Nanobody edits against a bacterial nucleotidyl transferase domain

The surface covered by the nanobody combined helices, strands and loops, with charged side chains scattered among aromatic and aliphatic ones. It belonged to a bacterial polymerase nucleotidyl transferase domain-containing protein. All structures and binding effects here were predicted by computation, and none were measured in a laboratory.

Target sequence: MKHLNQQAIDQLVQTIVQEVDPETVILFGYHARGDARPDSDVDVMVIEQEPFSAQRSRRAEFSRLSAALREFPSALDILLYSCEEFDYWKDSPNHVVGRAQREGKVLHVRH

Starting nanobody: QVQLVESGGGSVQAGGSLRLSCVASGDIYSIYTMGWFRQAPGKEREGVAALNVINGNTYYADSVKGRFTVSLDNAKNTVYLQMNSLKPEDTALYYCAASLQPFGREFRPDIVDYWGQGTQVTVSA

Predicted structure:
């Protein structure tokens, strides 16, 4: 099974950090478990400190991240949560946040 | 918080049609995806159809393509599932689902942030 090149992962993280200054970036799914196939999506959860609201648009954040990462060489699946939302679902057994918490590889933590 | 209320389930003969509705309420401005899952007895919950409420992209499971249509009425915050040419194997409990995230290649259950309680669809031979 192929897995992500470390250089590609480092560039992905740098781009995300530059665009949204996240609290945490987590790799999850097949690539985090080590059972990825060549056509597996790269699943990344981006966790931001500030809540989303009518005034702080999730769509605008997704658009910025998607545009900045459009040249990423693999199919990329970005999930975007606030810390408050992450904390809400982190112990849920069948939610992706709970899965990322249990099985994910932390790629970045804000200092 | 988001609440989802389904309606429109029922019994129909094979070849018939049903239209499911799901009204979303609460903090709905954060919803990115609305769609439908189903679960037949003894089977896993499977994604049936989904709609990205921002750009209009849709997903359909292979088993329902060409027969089911997902649509959105933004004014009523209501997602619909039009089910045509129904088969007995479409018999299941149908759940409205909403996600704060766009779906990828398919509508996976683990990205669903809010679930409805389900509405039964029964298709007799």
């Amino acid at each position: 099974m192929k897995h992500l090149n470390q250089q590609a992962i480092d560039q992905l993280v740098q781009t995300i950090v530059q665009e949204v200054d996240p609290e945490t970036v987590i790799l999850f799914g097949y690539h985090a478990r080590g059972d990825a196939r060549p056509d597996s999506d790269v699943d990344v959860m981006v966790i931001e400190q500030e809540p989303f609201s009518a005034q702080r648009s999730r769509r605008a954040e997704f658009s910025r991240l998607s545009a900045a990462l459009r040249e990423f060489p693999s199919a990329l699946d970005i999930l975007l949560y606030s810390c408050e939302e992450f904390d809400y679902w982190k112990d849920s057994p069948n939610h992706v946040v709970g899965r990322a918490q249990r099985e994910g590889k932390v790629l970045h933590v804000r200092h | 918080q988001v609440q989802l209320v389904e309606s429109g389930g029922g019994s129909v003969q094979a070849g018939g049609s049903l239209r499911l509705s799901c009204v979303a309420s609460g903090d709905i401005y954060s919803i990115y995806t609305m769609g439908w899952f189903r679960q037949a007895p003894g089977k896993e919950r499977e994604g049936v159809a989904a709609l990205n409420v921002i750009n209009g992209n849709t997903y359909y499971a292979d088993s329902v393509k060409g027969r089911f249509t997902v649509s959105l009425d933004n004014a009523k915050n209501t997602v619909y599932l039009q089910m045509n040419s129904l088969k007995p194997e479409d018999t299941a409990l149908y759940y409205c689902a909403a996600s704060l995230q766009p779906f990828g290649r398919e509508f996976r259950p683990d990205i669903v942030d809010y679930w409805g309680q389900g509405t039964q669809v029964t298709v007799s031979a």

Numbering runs sequentially along each chain and follows no antibody scheme. At the start, the binder's CDR1 and CDR2 loops lay around target Arg59, while CDR3 supplied the rest of the interface. In each round, a script edited the best design so far, called the parent sequence.

In round 1, as a result of changing glutamine 101 to isoleucine in CDR3, a great deal of predicted affinity was lost. The glutamine had rested on the target strand at Leu79, Leu80 and Tyr81 and hydrogen-bonded to the Leu80 backbone. Isoleucine has no polar group to offer that backbone, which may explain why the variant could not be placed reliably. The edit was dropped.

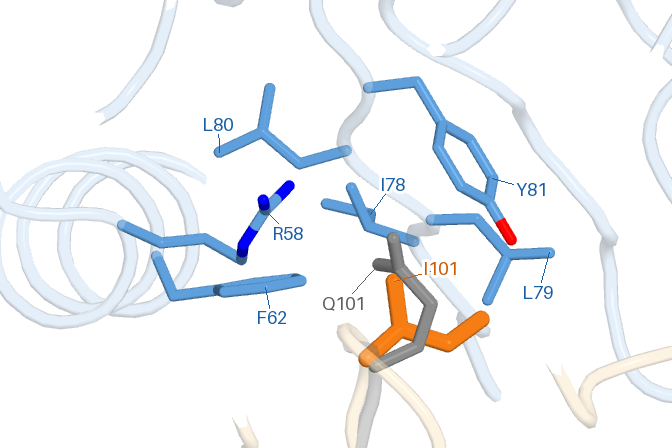
Glutamine 101 to isoleucine, laid onto the earlier pose near target Leu79, Leu80 and Tyr81, with the old side chain gray, the new one orange and target residues blue. Dashes in these pictures mark polar contacts in a single prediction; only those that persist from model to model count as bonds in the text.

In round 2, predicted binding after changing leucine 100 to phenylalanine in CDR3 was stronger. Both side chains packed against target Arg58, but a flat aromatic ring probably suited the arginine's flat, charged end better. Binder Ile31 also gained a backbone hydrogen bond to target Arg59, although binder Asp113 lost its bond to target Tyr81 and its packing on Trp89. This variant became the parent sequence.

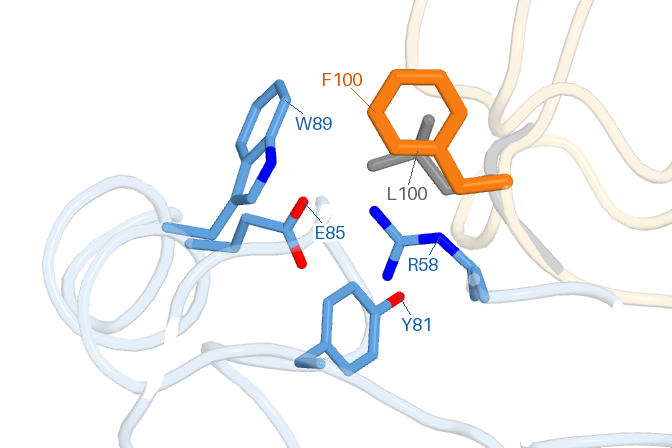
Leucine 100 to phenylalanine, with target Arg58, Tyr81, Glu85 and Trp89.

In round 3, changing phenylalanine 100 to leucine, aspartate 110 to glutamate and isoleucine 111 to valine left the modeled hold on the target looser than that of the parent sequence. Leu100 touched target Arg58 and Trp89, and Val111 still met target Val96. Glu110 kept the backbone bond with target Val96 and the salt bridge with Arg99, but left His95. Undoing the phenylalanine plausibly contributed, though the three CDR3 edits could not be separated. None was kept.

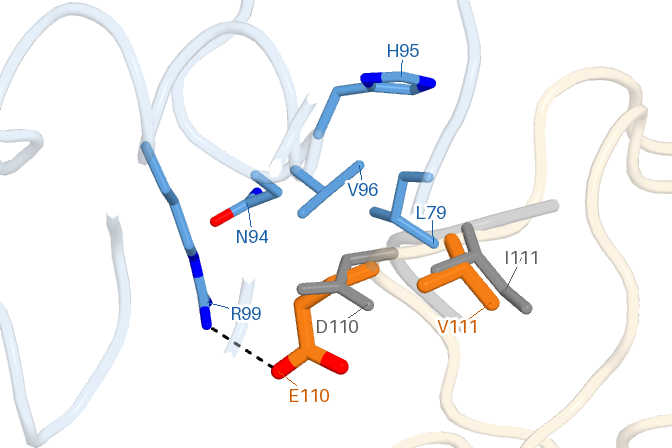
Aspartate 110 to glutamate and isoleucine 111 to valine, with target His95, Val96 and Arg99.

In round 4, the binder with phenylalanine 100 changed to glutamate was a far weaker predicted hit than the parent sequence, and it had no dependable pose. An acid might seem a natural partner for target Arg58, but it removed the ring that had packed there and may have been repelled by nearby target Glu85. Phe100 stayed.

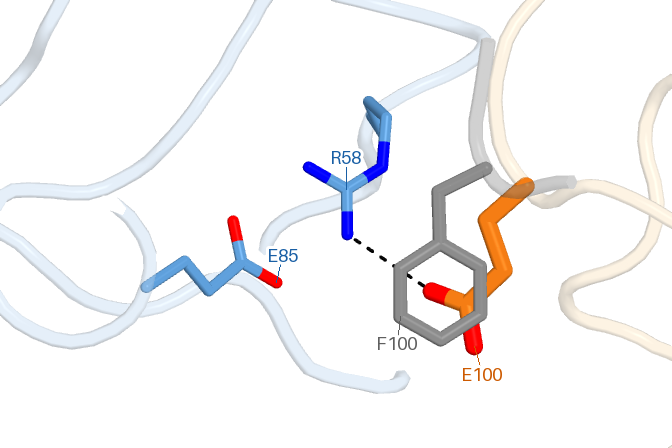
Phenylalanine 100 to glutamate, with target Arg58 and Glu85.

Round 5 modeled isoleucine 28 to tyrosine in CDR1, which appeared to impair binding. The isoleucine had only grazed target Arg59, and the tyrosine found no lasting partner. Elsewhere, binder Arg105 stopped packing against target Asp41, while binder Phe100 reached target Glu85. These small shifts did not clearly explain the decline, and the edit was discarded.

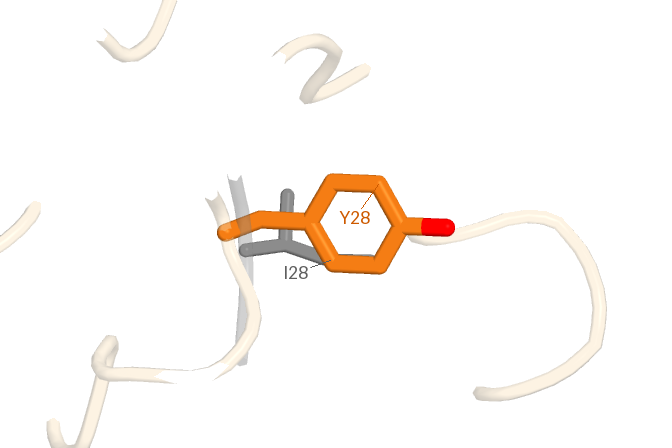
Isoleucine 28 to tyrosine, with no target residue near enough to draw.

In round 6, as a result of changing tyrosine 29 to aspartate, serine 30 to isoleucine and aspartate 110 to glutamate, predicted affinity fell steeply. In the parent sequence, Tyr29 had leaned on target Ser53, Ser30 had hydrogen-bonded to target Arg58, and Asp110 had paired with target Arg99. Isoleucine could not replace the serine's hydroxyl, but without a trustworthy pose the damage could not be traced to one edit. All three were dropped.

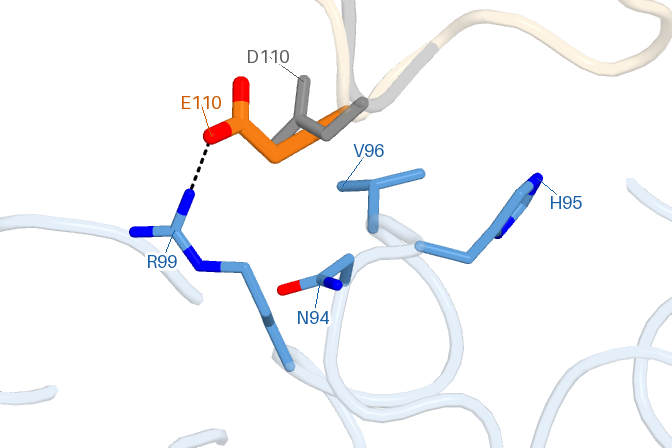
Aspartate 110 to glutamate, with target Asn94, His95, Val96 and Arg99.

In round 7, computed binding after changing tyrosine 29 to glycine was about the same. The ring's packing on target Ser53 disappeared, and the glycine backbone hydrogen-bonded to target Arg59. Either the ring had contributed little or the new bond made up for it. The parent sequence was retained.

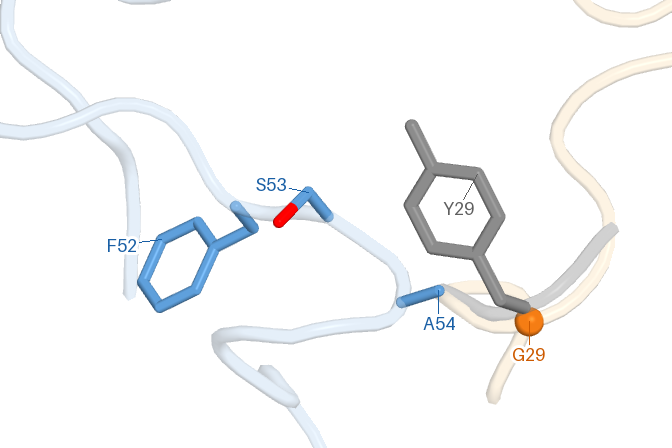
Tyrosine 29 to glycine, with target Phe52, Ser53 and Ala54.

In round 8, changing isoleucine 31 to tryptophan in CDR1 left the predicted hold much looser. The backbone bond from this position to target Arg59 vanished, and the tryptophan made no stable contact of its own. In CDR3, Arg105 lost its bond to the target Asp39 backbone and Ile111 came off target Val96. The bulky ring may have disturbed how the loops sat, and it was not kept.

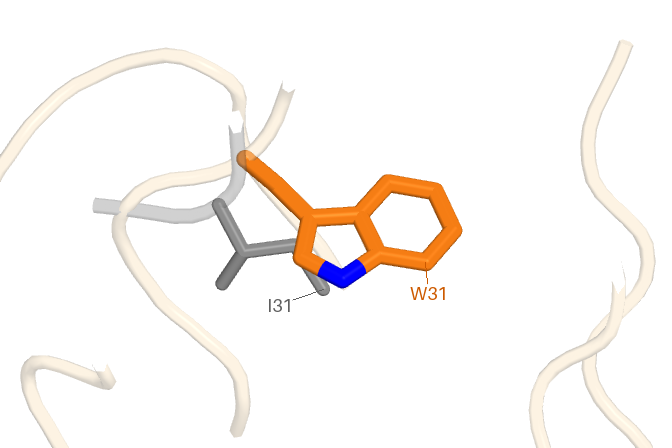
Isoleucine 31 to tryptophan, with no target residue within drawing range.

In round 9, the binder with tyrosine 29 changed to isoleucine, tyrosine 32 to tryptophan and glutamine 101 to tyrosine was a much weaker modeled hit. Ile29 made a backbone bond to target Arg59, and Trp32 covered target Arg59 and Phe62 as the tyrosine had. Tyr101 preserved the strand contacts and also reached target Arg58 and Phe62. However, binder Arg105 lost its hold on target Asp39 and Asp41, salt bridge included, so the added bulk may have come at that site's expense. The set was rejected.

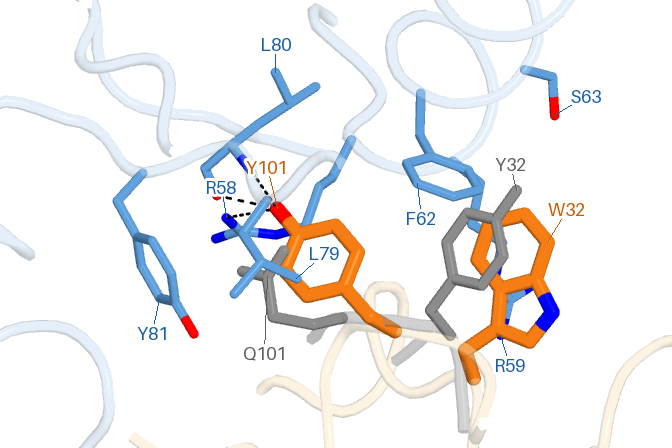
Glutamine 101 to tyrosine and tyrosine 32 to tryptophan, with target Arg58, Arg59, Phe62 and Leu79 to Tyr81.

Round 10 modeled tyrosine 32 to arginine, phenylalanine 100 to tryptophan and arginine 105 to asparagine, which appeared to impair binding severely. No convincing pose emerged. Arg32 put a positive charge where a ring had lain on target Arg59, Trp100 enlarged the group beside target Arg58, and Asn105 lacked the charge to pair with target Asp41. Any of these could have hurt, and none was carried forward.

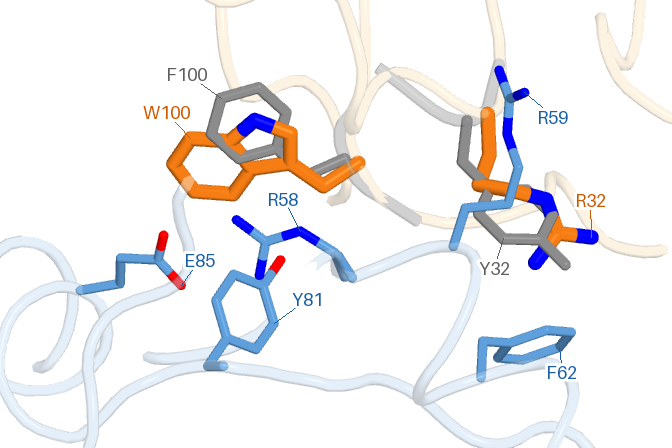
Phenylalanine 100 to tryptophan and tyrosine 32 to arginine, with target Arg58, Arg59 and Phe62.

In round 11, as a result of changing tyrosine 29 to lysine, isoleucine 54 to glutamate and aspartate 110 to glutamate, much computed affinity was lost. Glu54, in CDR2, added a salt bridge to this position's packing on target Arg59, but Lys29 found no steady partner. Glu110 gave up the backbone bond with target Val96 and the salt bridge with Arg99, and binder Ile111 also left Val96. The new charge pairing apparently could not offset these losses, so the parent sequence stood.

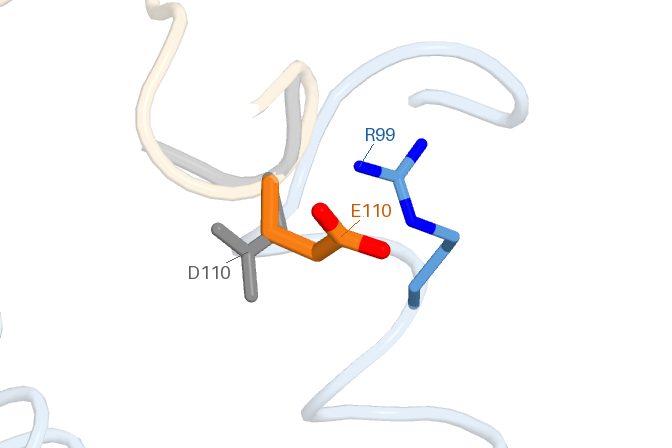
Aspartate 110 to glutamate beside target Arg99, with the old binder laid onto the new pose.

In round 12, predicted binding after changing isoleucine 31 to tyrosine, tyrosine 32 to leucine and arginine 105 to leucine was far weaker. Tyr31 kept the backbone bond to target Arg59, and Leu32 still packed on target Arg59 and Phe62, adding Arg58. Leu105 lost the arginine's links to target Asp39 and Asp41. A nonpolar residue facing that acidic loop was a likely cause, though it was not tested alone. The edits were discarded.

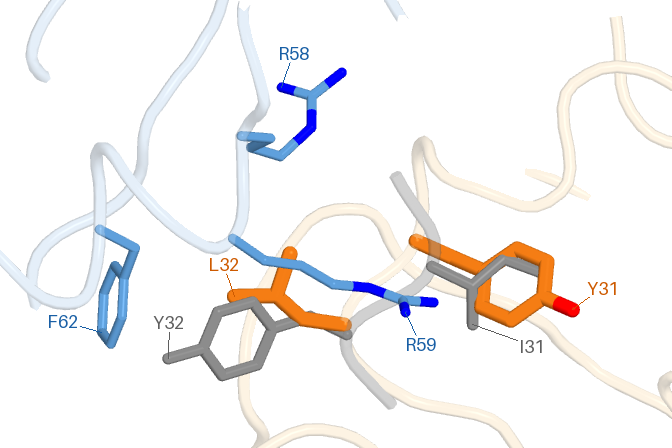
Tyrosine 32 to leucine and isoleucine 31 to tyrosine, with target Arg58, Arg59 and Phe62.

In round 13, changing tyrosine 29 to leucine, proline 109 to alanine and isoleucine 111 to tyrosine left the modeled hold tighter. Leu29 traded packing on target Ser53 for a backbone bond to Arg59, and Ala109 brushed target Asn94, where the proline had made no lasting contact. Tyr111 kept target Val96, extended onto Leu79 and Asp77, and hydrogen-bonded to Asp77. A ring tipped with a hydroxyl seemed well matched to this nonpolar patch with an acidic edge, but the gain belonged to the three edits together. Binder Asp113 also recovered target Tyr81 and Trp89. This variant became the parent sequence.

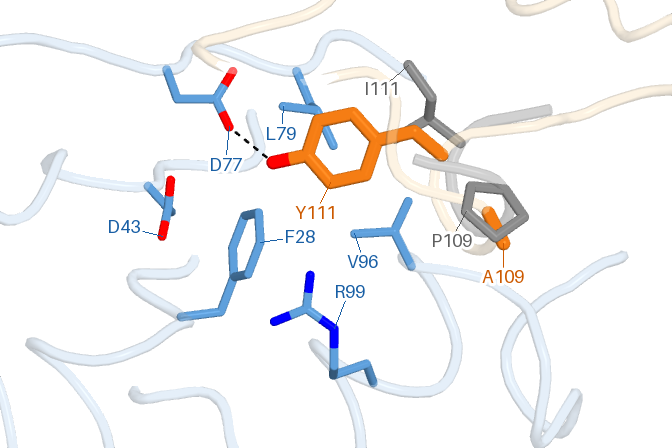
Isoleucine 111 to tyrosine and proline 109 to alanine, with target Asp77, Leu79, Val96 and Arg99.

In round 14, the binder with isoleucine 28 changed to threonine was a predicted hit comparable to the parent sequence. Both residues only skimmed target Arg59, so swapping one compact, branched side chain for another probably mattered little. Ile28 was retained.

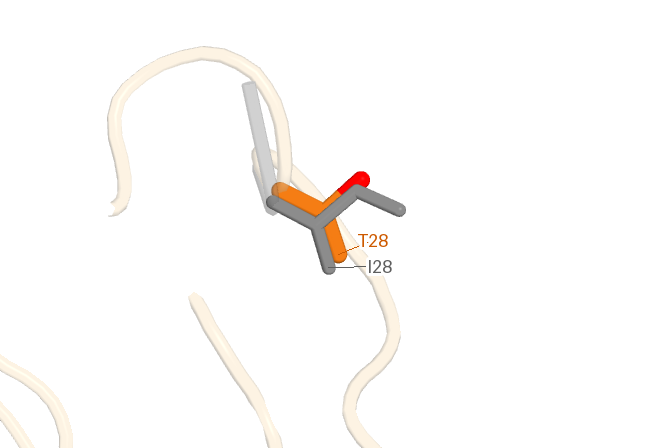
Isoleucine 28 to threonine, with no target residue close enough to show.

Round 15 modeled glutamine 101 to aspartate, which appeared to impair binding greatly. The binder adopted a different pose, in which Asp101 had left the target strand at Leu79 to Tyr81 to touch His95 and bond to the Val96 backbone. Being shorter and charged, aspartate probably could not reproduce the glutamine's fit against the strand. The edit was dropped.

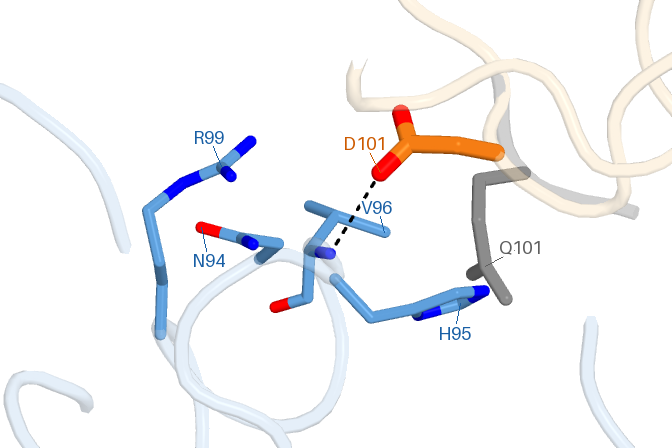
Glutamine 101 to aspartate near target His95 and Val96, with the old binder laid onto the new pose.

In round 16, as a result of changing serine 30 to isoleucine, phenylalanine 100 to proline and glutamine 101 to aspartate, predicted affinity dropped sharply. The pose shifted again. Ile30 lost the hydrogen bond to target Arg58, Pro100 moved from target Arg58 and Glu85 to Tyr81 and Trp89, and Asp101 lay on target His95 and Val96. The aspartate had been very costly alone, so little could be learned about the other two edits. None was kept.

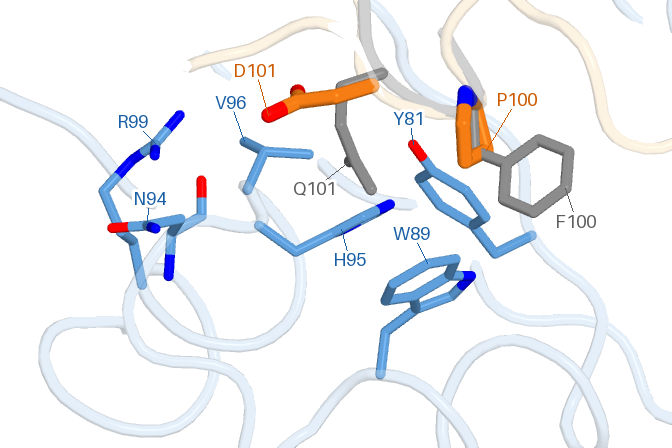
Glutamine 101 to aspartate and phenylalanine 100 to proline near target Tyr81, Trp89, His95 and Val96, with the old binder laid onto the new pose.

In round 17, computed binding after changing isoleucine 28 to glutamate, phenylalanine 100 to isoleucine and aspartate 113 to isoleucine was much weaker. In an altered pose, Glu28 had no steady partner, and Ile100 left target Arg58 for Tyr81, Trp89 and His95. Ile113 only brushed target Trp89 and lacked the aspartate's hydrogen bonds to Tyr81 and His95. Changing two CDR3 contact residues at once may have unseated the loop. The parent sequence stood.

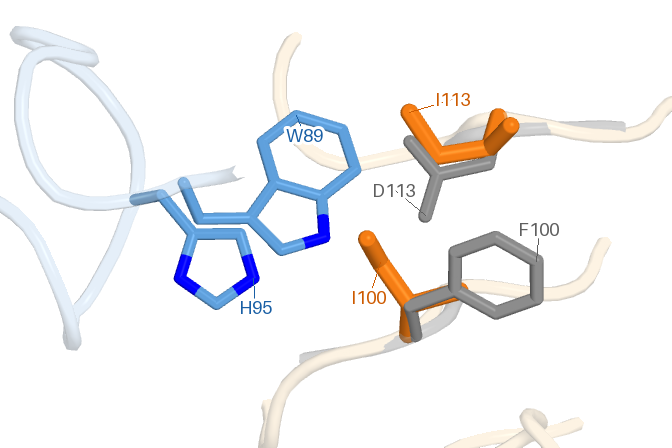
Phenylalanine 100 to isoleucine and aspartate 113 to isoleucine near target Trp89 and His95, with the old binder laid onto the new pose.

In round 18, changing leucine 29 to tyrosine, serine 30 to arginine and phenylalanine 100 to leucine left the predicted hold far looser. Tyr29 lost the backbone bond to target Arg59. Arg30 formed a salt bridge with target Glu85 but brought its positive charge close to target Arg58, which the serine had hydrogen-bonded. Leu100 still met target Arg58 and exchanged Glu85 for Trp89. Charge repulsion and loss of the Phe100 ring plausibly both contributed, and the edits were rejected.

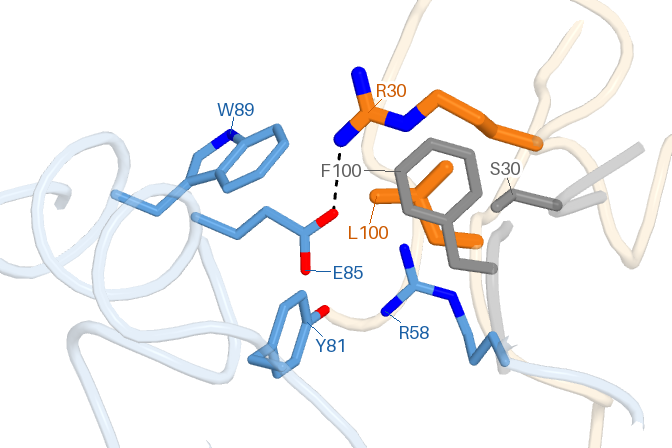
Phenylalanine 100 to leucine and serine 30 to arginine, with target Arg58, Glu85 and Trp89.

The best design overall came from round 13 and carried Leu29, Phe100, Ala109 and Tyr111. It was predicted to bind far better than the starting nanobody, and its interface was modeled with confidence.

Final nanobody: QVQLVESGGGSVQAGGSLRLSCVASGDILSIYTMGWFRQAPGKEREGVAALNVINGNTYYADSVKGRFTVSLDNAKNTVYLQMNSLKPEDTALYYCAASFQPFGREFRADYVDYWGQGTQVTVSA

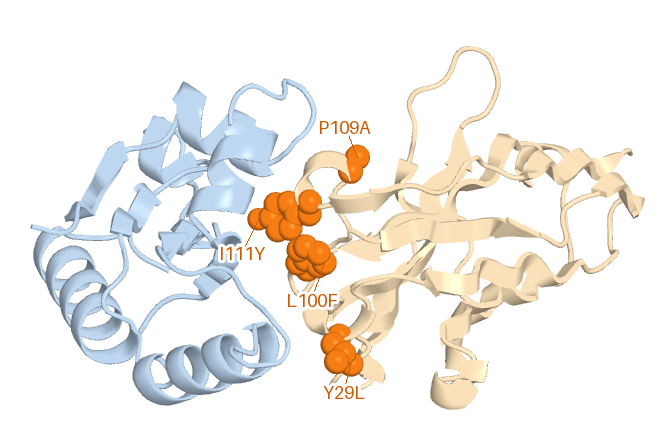
The whole final complex, with the target pale blue, the binder pale orange and the side chains that differ from the start as orange spheres.

The predictions favored a CDR3 with glutamine at 101 against the target strand around Leu80 and phenylalanine at 100 against target Arg58, the two preferences best supported by single edits. With less direct evidence, they favored tyrosine at 111 across target Asp77, Leu79 and Val96, arginine at 105 facing target Asp39 and Asp41, aspartate at 110 beside target Val96 and Arg99, and aspartate at 113 bonding to target Tyr81 and His95.

In CDR1, the favored design offered a small hydroxyl at 30 to target Arg58, backbone bonds from 29 and 31 to target Arg59, and a ring at 32 over target Arg59 and Phe62. Position 29 tolerated glycine, and position 28 tolerated threonine. The predictions argued against bulky rings in the form of tyrosine at 28 or tryptophan at 31, against glutamate at 100, and against isoleucine or aspartate at 101. They also gave no support to adding a salt bridge while established contacts were given up elsewhere.